An antibody Fv against an archaeal winged-helix domain

A lysine stands out from a strand of our target, and in the starting model an antibody meets it with acidic and aromatic side chains. The target is an ArnR1-like winged helix-turn-helix domain-containing protein from a Thermoprotei archaeon. All structures and binding effects here are computed, not measured.

Target sequence: MKKRSAYDIYADVLKVVKALGYASITKISYGAELPVDRAKKAVNVLLRAGLLEKRVKGGRVFYTVTGRGLEYLEIYFKLKEYLKNVEKSTSNQY

Starting Fv: VH: QVQLVQSGAEVKKPGASVKVSCKASGYTFTNSFIHWVRQAPGQGLEWMGETAPGGYPPTYNEKFKGKATMTRDTSTSTAYMELSSLRSEDTAVYYCTIESSDRPGMTYWGQGTLVTVSS VL: DIVMTQTPLSLSVTPGQPASISCRSSQSLLHDDGYNYLEWYLQKPGQSPKLLIYKASNRASGVPDRFSGSGSGTGFTLKISRVEAEDVGVYYCFQTLKYPYTFGGGTKLEIK

The two are predicted to dock like this:
């Protein structure tokens, strides 16, 4: 029941696309647990930011992760790691 | 580094079949399209078809439907193309090539396999 | 099928001089995403083809900046600003917008 931040959603999308290599919007929607309209919006943000790249294959549309997209994932996981111990300490103060 | 090594040259009689192999080293192609391209002697390049990753169906150029069968074995990183009912006009160099997810276009090419069909 | 027509069929160029190769497609290669799905390949004598340009104007990794691609819709151009001896071979345009994917007939570049 914890809602994902936008940055969490972008990481989830990037992880799905990285794992698939070539990902359709339908596979992104399923793998990132997003309704299709929300997956399209997230993908559009990531395309504009240069974290995803569109590939057209015989009229079918796929997405791939760019080098900048892989860098986002590295930064994202490092950030989550640094804050994990702080969150742990805060929760224990109840 | 990525290398694609194809099986050696073949000489076949009309009506026979041939199976060309293409083994990747330094690369896992499970998430890539694998294309086959032919070049008849003294002629240009012709796209024959592709195998797709991830459960997507392969696509053949209609000219080669029924002639060519393209498969892959991801456990051995090897792609195959079988040509059936060979005729003299099937004499050509056959290339395998990979369109990887991390690089646009057909970036990794095998050395080519000459298939000669003669009576 | 999309027919790809290259001109000239061959050209001879003095080393250090520019070269220009044209490719025309029978249908527009412009997708509604704003990109043209046109690639350029070089096949040097005795070698496999190598990718030079993708999406009409983007150089592939490791391709010298003397190579450039331009054009949109049905007309495309590959330019070499200063031809070198290693540039000899046959150049092909290639479309990936619609199946079957199709090559142009090729343009042979020779050194004078």
């Amino acid at each position: 029941m914890k809602k994902r931040s936008a940055y969490d959603i972008y990481a989830d999308v990037l992880k799905v696309v990285k794992a698939l290599g070539y990902a359709s919007i339908t596979k992104i929607s399923y793998g990132a647990e997003l309704p299709v309209d929300r997956a399209k919006k997230a993908v559009n943000v990531l395309l504009r930011a240069g974290l995803l790249e569109k590939r057209v294959k015989g009229g079918r549309v796929f997405y791939t992760v760019t080098g900048r997209g892989l860098e986002y994932l590295e930064i994202y996981f490092k950030l989550k790691e640094y804050l994990k111990n702080v969150e742990k300490s805060t929760s224990n103060q109840y | 580094q990525v290398q694609l090594v194809q099986s050696g040259a073949e000489v076949k009689k009309p009506g026979a079949s041939v199976k060309v192999s293409c083994k990747a080293s330094g690369y896992t192609f499970t998430n890539s399209f694998i294309h086959w391209v032919r070049q008849a002697p003294g002629q240009g390049l012709e796209w024959m078809g592709e195998t797709a990753p991830g459960g997507y169906p392969p696509t053949y150029n209609e000219k080669f439907k029924g002639k060519a069968t393209m498969t892959r074995d991801t456990s051995t990183s090897t792609a195959y193309m079988e040509l059936s009912s060979l005729r003299s006009e099937d004499t050509a160099v056959y290339y395998c090539t990979i369109e990887s997810s991390d690089r646009p276009g057909m970036t990794y090419w095998g050395q080519g396999t000459l298939v000669t069909v003669s009576s | 099928d999309i027919v790809m027509t290259q001109t000239p069929l061959s050209l001879s160029v003095t080393p250090g001089q520019p070269a220009s190769i044209s490719c025309r497609s029978s249908q527009s290669l412009l997708h509604d995403d704003g990109y043209n799905y046109l690639e350029w390949y070089l096949q040097k004598p005795g070698q496999s083809p190598k990718l030079l340009i993708y999406k009409a104007s983007n150089r592939a990794s490791g391709v010298p900046d003397r190579f450039s691609g331009s054009g949109s819709g049905t007309g495309f151009t590959l330019k070499i600003s200063r031809v070198e001896a290693e540039d000899v071979g046959v150049y092909y345009c290639f479309q990936t917008l619609k199946y079957p994917y199709t090559f142009g007939g090729g343009t042979k570049l020779e050194i004078k």

Numbering runs sequentially along each chain, without an antibody scheme. Our lysine is target K57, paired with heavy-chain E50 and E99. Nearby, heavy-chain F33 and P53 rest against target Y22, in a loop. Each candidate is built on the best design so far and compared with it.

1. We begin with heavy-chain Y56->R in CDR-H2, where the tyrosine hydrogen-bonds to target S24 and leans on K27 and F62. Following this mutation, the binder is predicted to bind far more tightly, and we keep it. Arginine hydrogen-bonds to the backbone of target L20 and Y22 and lies against Y22, while CDR-H3 gains contacts with target V65, T66 and G67. Its long, donor-rich side chain probably suits the loop's exposed carbonyls.

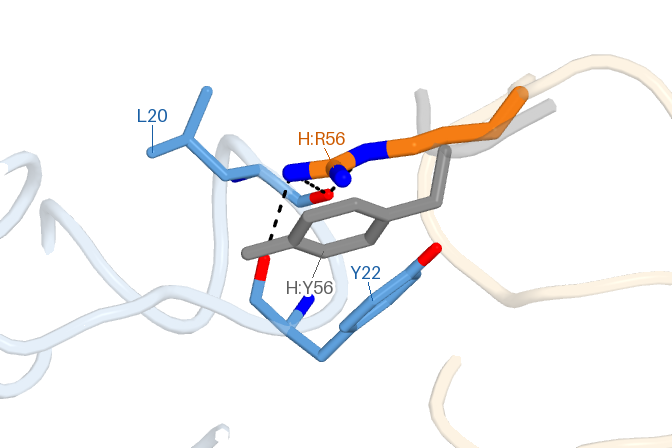
Heavy-chain Y56->R near target L20 and Y22, with the old side chain gray, the new one orange and target residues blue. In every panel, a dashed line is a polar contact in that particular model; the text follows the consensus of the predictions, so the two can differ.

2. Heavy-chain G54->T replaces a CDR-H2 glycine that grazes target A19, L20 and G21. If the binder takes it on, engagement is expected to be severely impaired, so glycine stays. No reliable pose emerges. Branching so close to the backbone may crowd this turn.

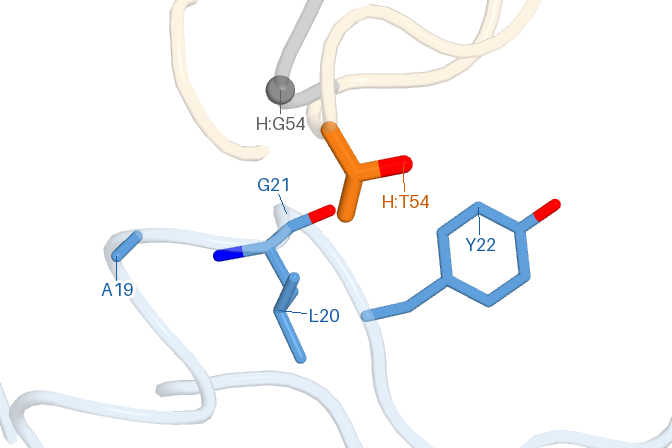
Heavy-chain G54->T beside target A19, L20, G21 and Y22.

3. Next is heavy-chain N31->F + F33->Y + light-chain L97->M. In CDR-H1, N31 brushes target V65 and L70, and F33 lies against Y22 and K57; in CDR-L3, L97 bonds backbone to backbone with target G59. Predicted binding, given these mutations, drops, and we leave them. F31 settles against target K18, V65 and L70, and the other two keep their partners. Heavy-chain S101 loses its backbone bond to target T64, which may contribute.

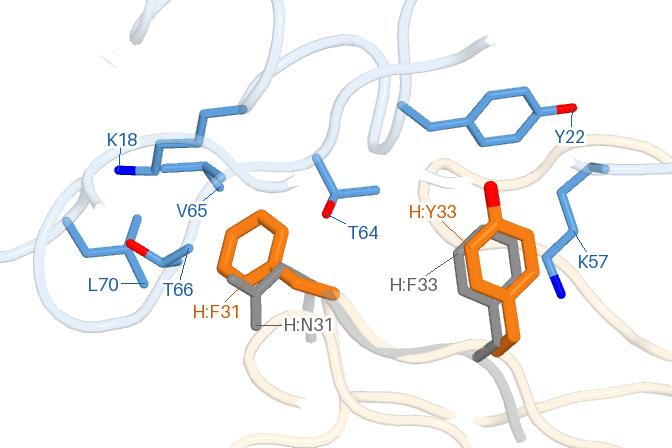
Heavy-chain N31->F + F33->Y with target K18, Y22, K57, V65 and L70.

4. Now consider heavy-chain G54->Y + D102->N + light-chain Y99->F. G54 skims the target's A19 to G21 stretch, D102 in CDR-H3 touches target T66 and hydrogen-bonds to the G67 backbone, and Y99 covers target G58. The computed verdict is reduced binding, so we move on without them. Y54 reaches target L20 and G21, and F99 touches K57 and G58, but N102 loses its hold. Aspartate's charge may suit the backbone NH at the start of the target's helix, though this mutation is not isolated.

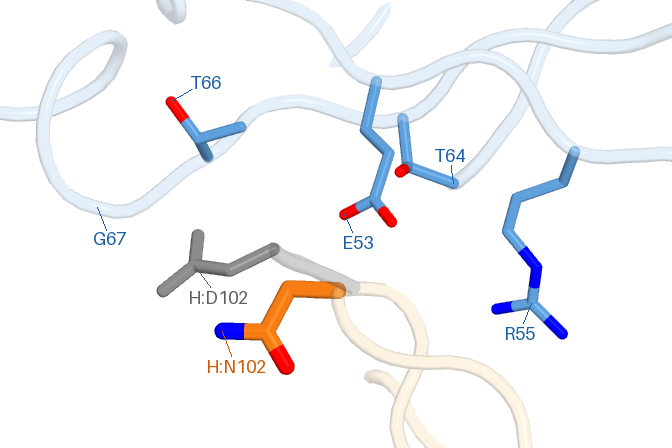
Heavy-chain D102->N near target R55, T66 and G67.

5. We try heavy-chain S100->D + light-chain H31->L + L97->V. S100 and L97 bond through their backbones to target R55 and G59, respectively; H31 in CDR-L1 touches target V56 and G59 and hydrogen-bonds to the G59 backbone. Modelled binding after these mutations deteriorates, and none is kept. D100 and V97 preserve their bonds, while L31 retains only target V56. Leucine's inability to form side-chain hydrogen bonds is a plausible cost.

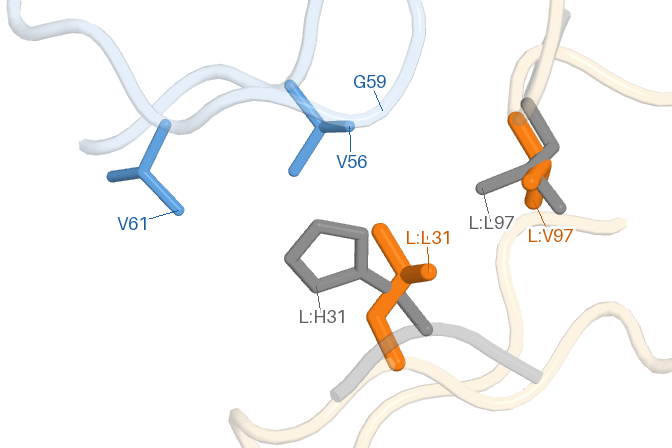
Light-chain H31->L + L97->V with target V56, G59 and V61.

6. Here is heavy-chain E99->Q + D102->N + light-chain L97->K. E99 forms salt bridges with target R55 and K57, D102 holds T66 and G67, and L97 pairs with G59. Following these mutations, the binder is expected to bind far less tightly, and we discard them. The complex cannot be placed with confidence. Removing acids and adding a lysine probably works against such a basic surface.

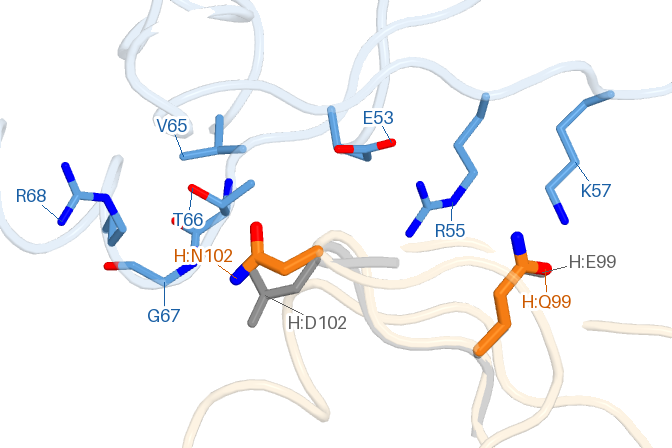
Heavy-chain E99->Q + D102->N near target R55, K57, T66 and G67.

7. Heavy-chain N31->Y + A52->S + G54->K alters light touches on target V65 and L70 by N31 and on A19 to G21 by G54, plus A52's packing against Y22. With these aboard, engagement is predicted to be enhanced, and all three go forward. Y31 lies against target K18, V65 and L70, S52 stays on Y22, and K54 stretches along A19, L20 and G21. Fuller surface coverage may help, but F31 made the same contacts in a losing candidate, so credit stays with the group.

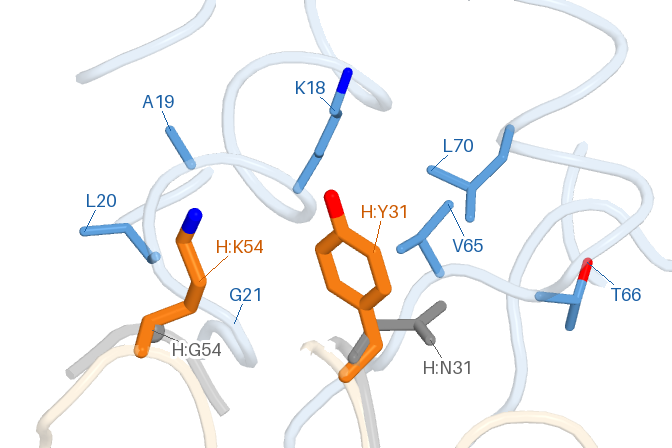
Heavy-chain N31->Y + G54->K with target K18, A19, L20, G21, V65 and L70.

8. We turn to heavy-chain S52->T + D102->E + light-chain Y99->R. The old residues meet, in order, target Y22, then T66 and G67, then K57 and G58. Given this set, computed binding falls, and we pass it over. Every replacement keeps those partners, so contacts alone offer no explanation. Arginine beside target K57 could bring charge repulsion.

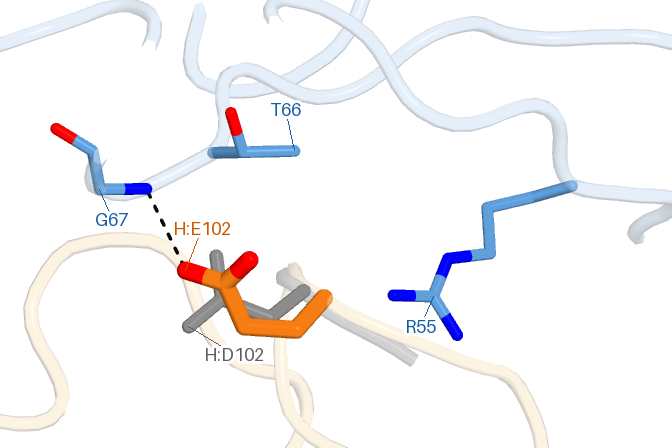
Heavy-chain D102->E with target R55, T66 and G67.

9. Take heavy-chain F33->V + R56->F + E99->Y. F33 rests on target Y22 and K57, R56 bonds to the L20 and Y22 backbone, and E99 pairs with R55 and K57. The predicted verdict is greatly reduced binding, so the set is rejected. There is no trustworthy pose to inspect. Giving up a ring, hydrogen-bond donors and an acid together probably removes too much support.

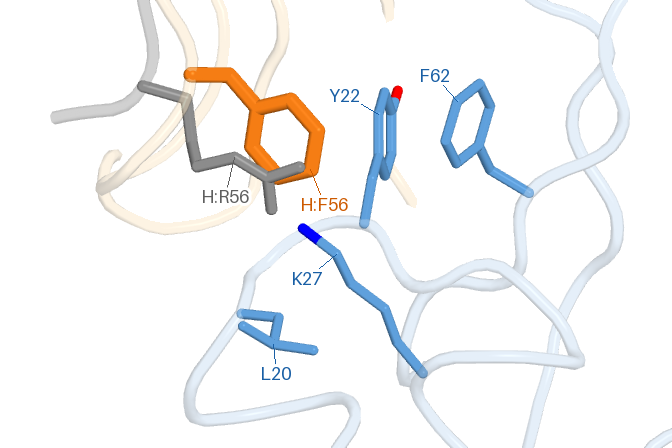
Heavy-chain R56->F near target L20, Y22, K27 and F62.

10. Heavy-chain F29->L changes a CDR-H1 residue with no lasting target contact. Modelled binding afterwards remains comparable, and we retain phenylalanine. Leucine also stays clear of the target, which likely explains the indifference.

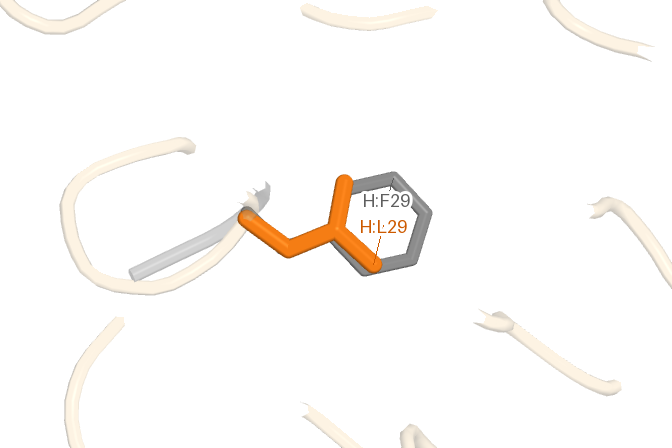
Heavy-chain F29->L, with no target residue close enough to draw.

11. Next comes heavy-chain K54->S + S101->N + light-chain L97->Y. K54 lies along target A19 to G21, S101 hydrogen-bonds with R55, T64 and V65, and L97 with G59. Following these mutations, the binder is predicted to hold far less tightly, and we drop them. S54 bonds to the target's A19 and G21 backbone, and Y97 keeps G59. However, N101 and heavy-chain R103 both lose target R55, and light-chain D33 loses its salt bridge to target K54. The grip on that strand appears to loosen.

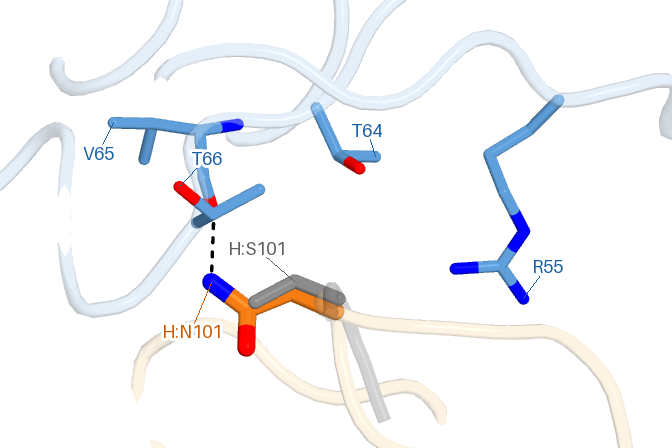
Heavy-chain S101->N with target R55, T64, V65 and T66.

12. In heavy-chain P58->I + light-chain Y35->N + Y101->T, the first two residues have no steady contact, and Y101 just skims target V56, K57 and G58. If the binder takes these on, engagement is expected to be enhanced, and we adopt them. N35 grazes target K54, while I58 and T101 make no stable contact. Heavy-chain S52 gains a hydrogen bond to target Y22, and heavy-chain P57 packs against it. Meanwhile heavy-chain R56 loses its bonds to the target backbone, and heavy-chain K54 leaves target L20. The benefit seems indirect, perhaps a resettling of the loops.

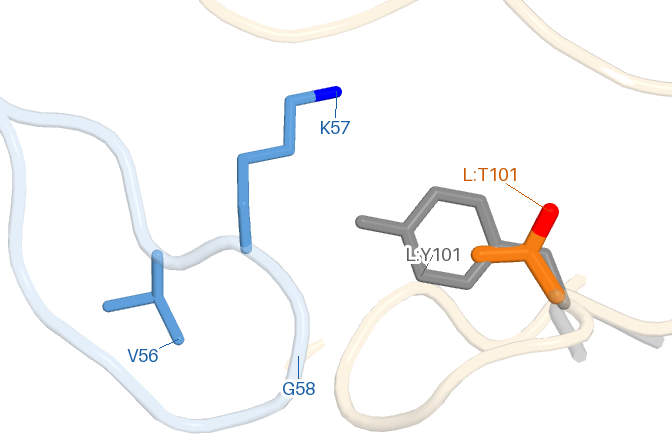
Light-chain Y101->T near target V56, K57 and G58.

13. Light-chain L29->V shortens a CDR-L1 residue that does not steadily touch the target. Predicted binding, given this mutation, stays level, and leucine remains. Valine makes no contact either, so the interface probably feels little.

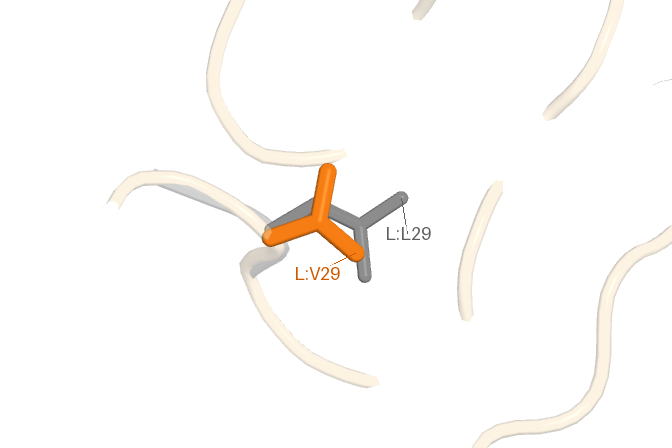
Light-chain L29->V, with no target residue within drawing range.

14. Now we have heavy-chain P57->Q + S100->T + T107->E. P57 rests on target Y22, S100 bonds through its backbone to R55, and T107 has no regular partner. The computed verdict is essentially unchanged binding, so we do not take them up. Q57 hydrogen-bonds to target Y22 as heavy-chain S52 lets go, possibly an even trade. T100 keeps its backbone bond, and E107 stays unpartnered.

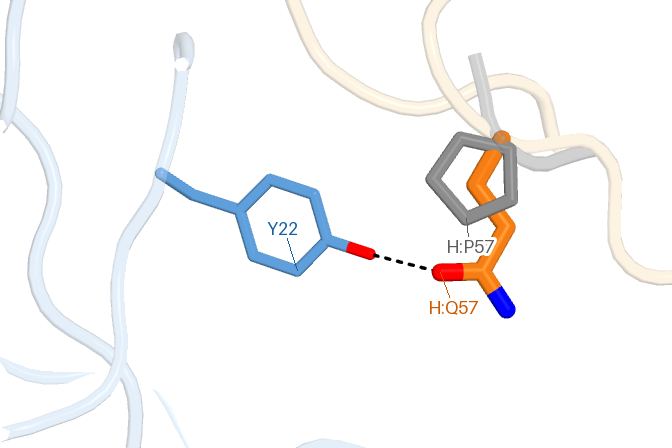
Heavy-chain P57->Q beside target Y22.

15. Light-chain Y37->F removes the hydroxyl from a CDR-L1 ring lying against target V56. Modelled binding after this mutation deteriorates, so tyrosine stays. The ring still meets V56. Heavy-chain S52 loses its bond to target Y22, but the previous candidate tolerated that. The hydroxyl seems useful in a way these contacts do not reveal.

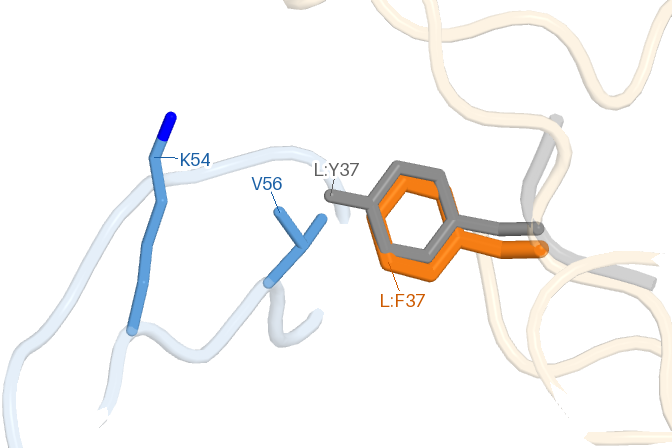
Light-chain Y37->F with target K54 and V56.

16. Heavy-chain F29->L + T107->E + light-chain A60->F changes residues that all lack steady target contact. Following these mutations, the binder is expected to bind about as tightly as the best design so far, which we keep. No replacement engages the target, and losing the heavy-chain S52 bond to target Y22 again appears tolerable.

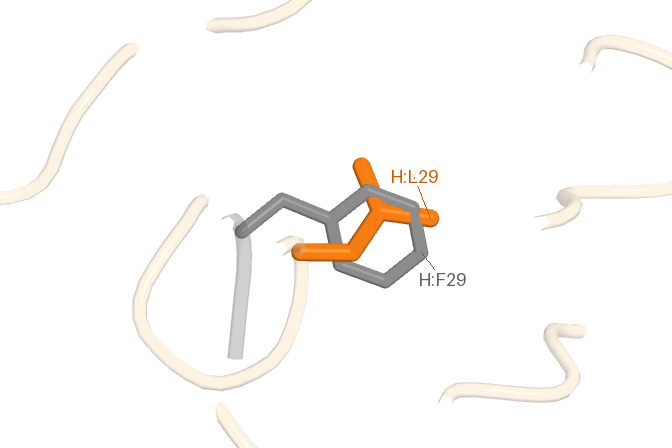
Heavy-chain F29->L, with no target residue near enough to show.

17. Consider heavy-chain S100->D + S101->D + light-chain D33->P. The serines hydrogen-bond with target R55, T64 and V65, and D33 forms a salt bridge with target K54. If the binder takes these on, predicted engagement is badly impaired, and we decline them. No dependable pose results. Proline cannot make that salt bridge, and adjacent aspartates may fit poorly against the target backbone.

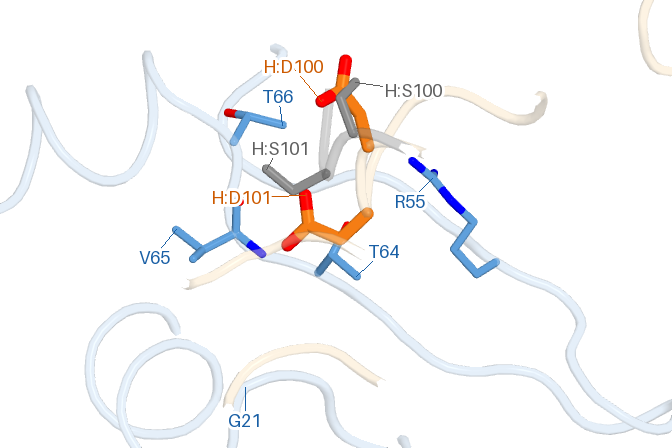
Heavy-chain S100->D + S101->D near target R55, T64, V65 and T66.

The best design overall is candidate 12, with a confidently modelled interface and predicted binding far stronger than at the start. It carries heavy-chain N31->Y + A52->S + G54->K + Y56->R + P58->I and light-chain Y35->N + Y101->T.

Final Fv: VH: QVQLVQSGAEVKKPGASVKVSCKASGYTFTYSFIHWVRQAPGQGLEWMGETSPKGRPITYNEKFKGKATMTRDTSTSTAYMELSSLRSEDTAVYYCTIESSDRPGMTYWGQGTLVTVSS VL: DIVMTQTPLSLSVTPGQPASISCRSSQSLLHDDGNNYLEWYLQKPGQSPKLLIYKASNRASGVPDRFSGSGSGTGFTLKISRVEAEDVGVYYCFQTLKYPTTFGGGTKLEIK

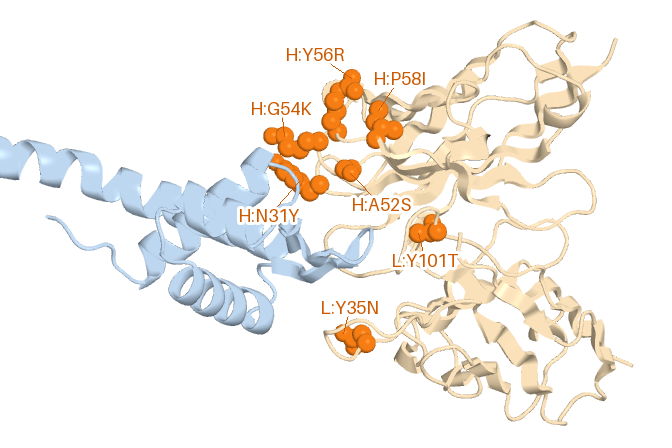
The final complex, with the target pale blue, the binder pale orange and side chains that differ from the start as orange spheres.

So what does this target want? The predictions favor acids facing its basic strand: heavy-chain E50 and E99 for target K57, E99 also for R55, and light-chain D33 for target K54. They favor the small, polar heavy-chain S101 and D102 against target T64 to G67, with backbone bonds from heavy-chain positions 100 and 103 to target R55 and from light-chain 97 to target G59.

Rings cover the surrounding surface: heavy-chain Y31 on target K18, V65 and L70, heavy-chain F33 on target Y22 and K57, and light-chain H31, Y37 and Y99 along target V56 to G59. Near target Y22, the predictions favor serine at heavy-chain 52 and long, basic side chains at 54 and 56, although R56's backbone bonds do not last into the final model.

The clearest things to avoid are threonine at heavy-chain 54 and phenylalanine at light-chain 37, each tested alone. Stripping interface acids also looks costly, though that evidence comes only from combined mutations.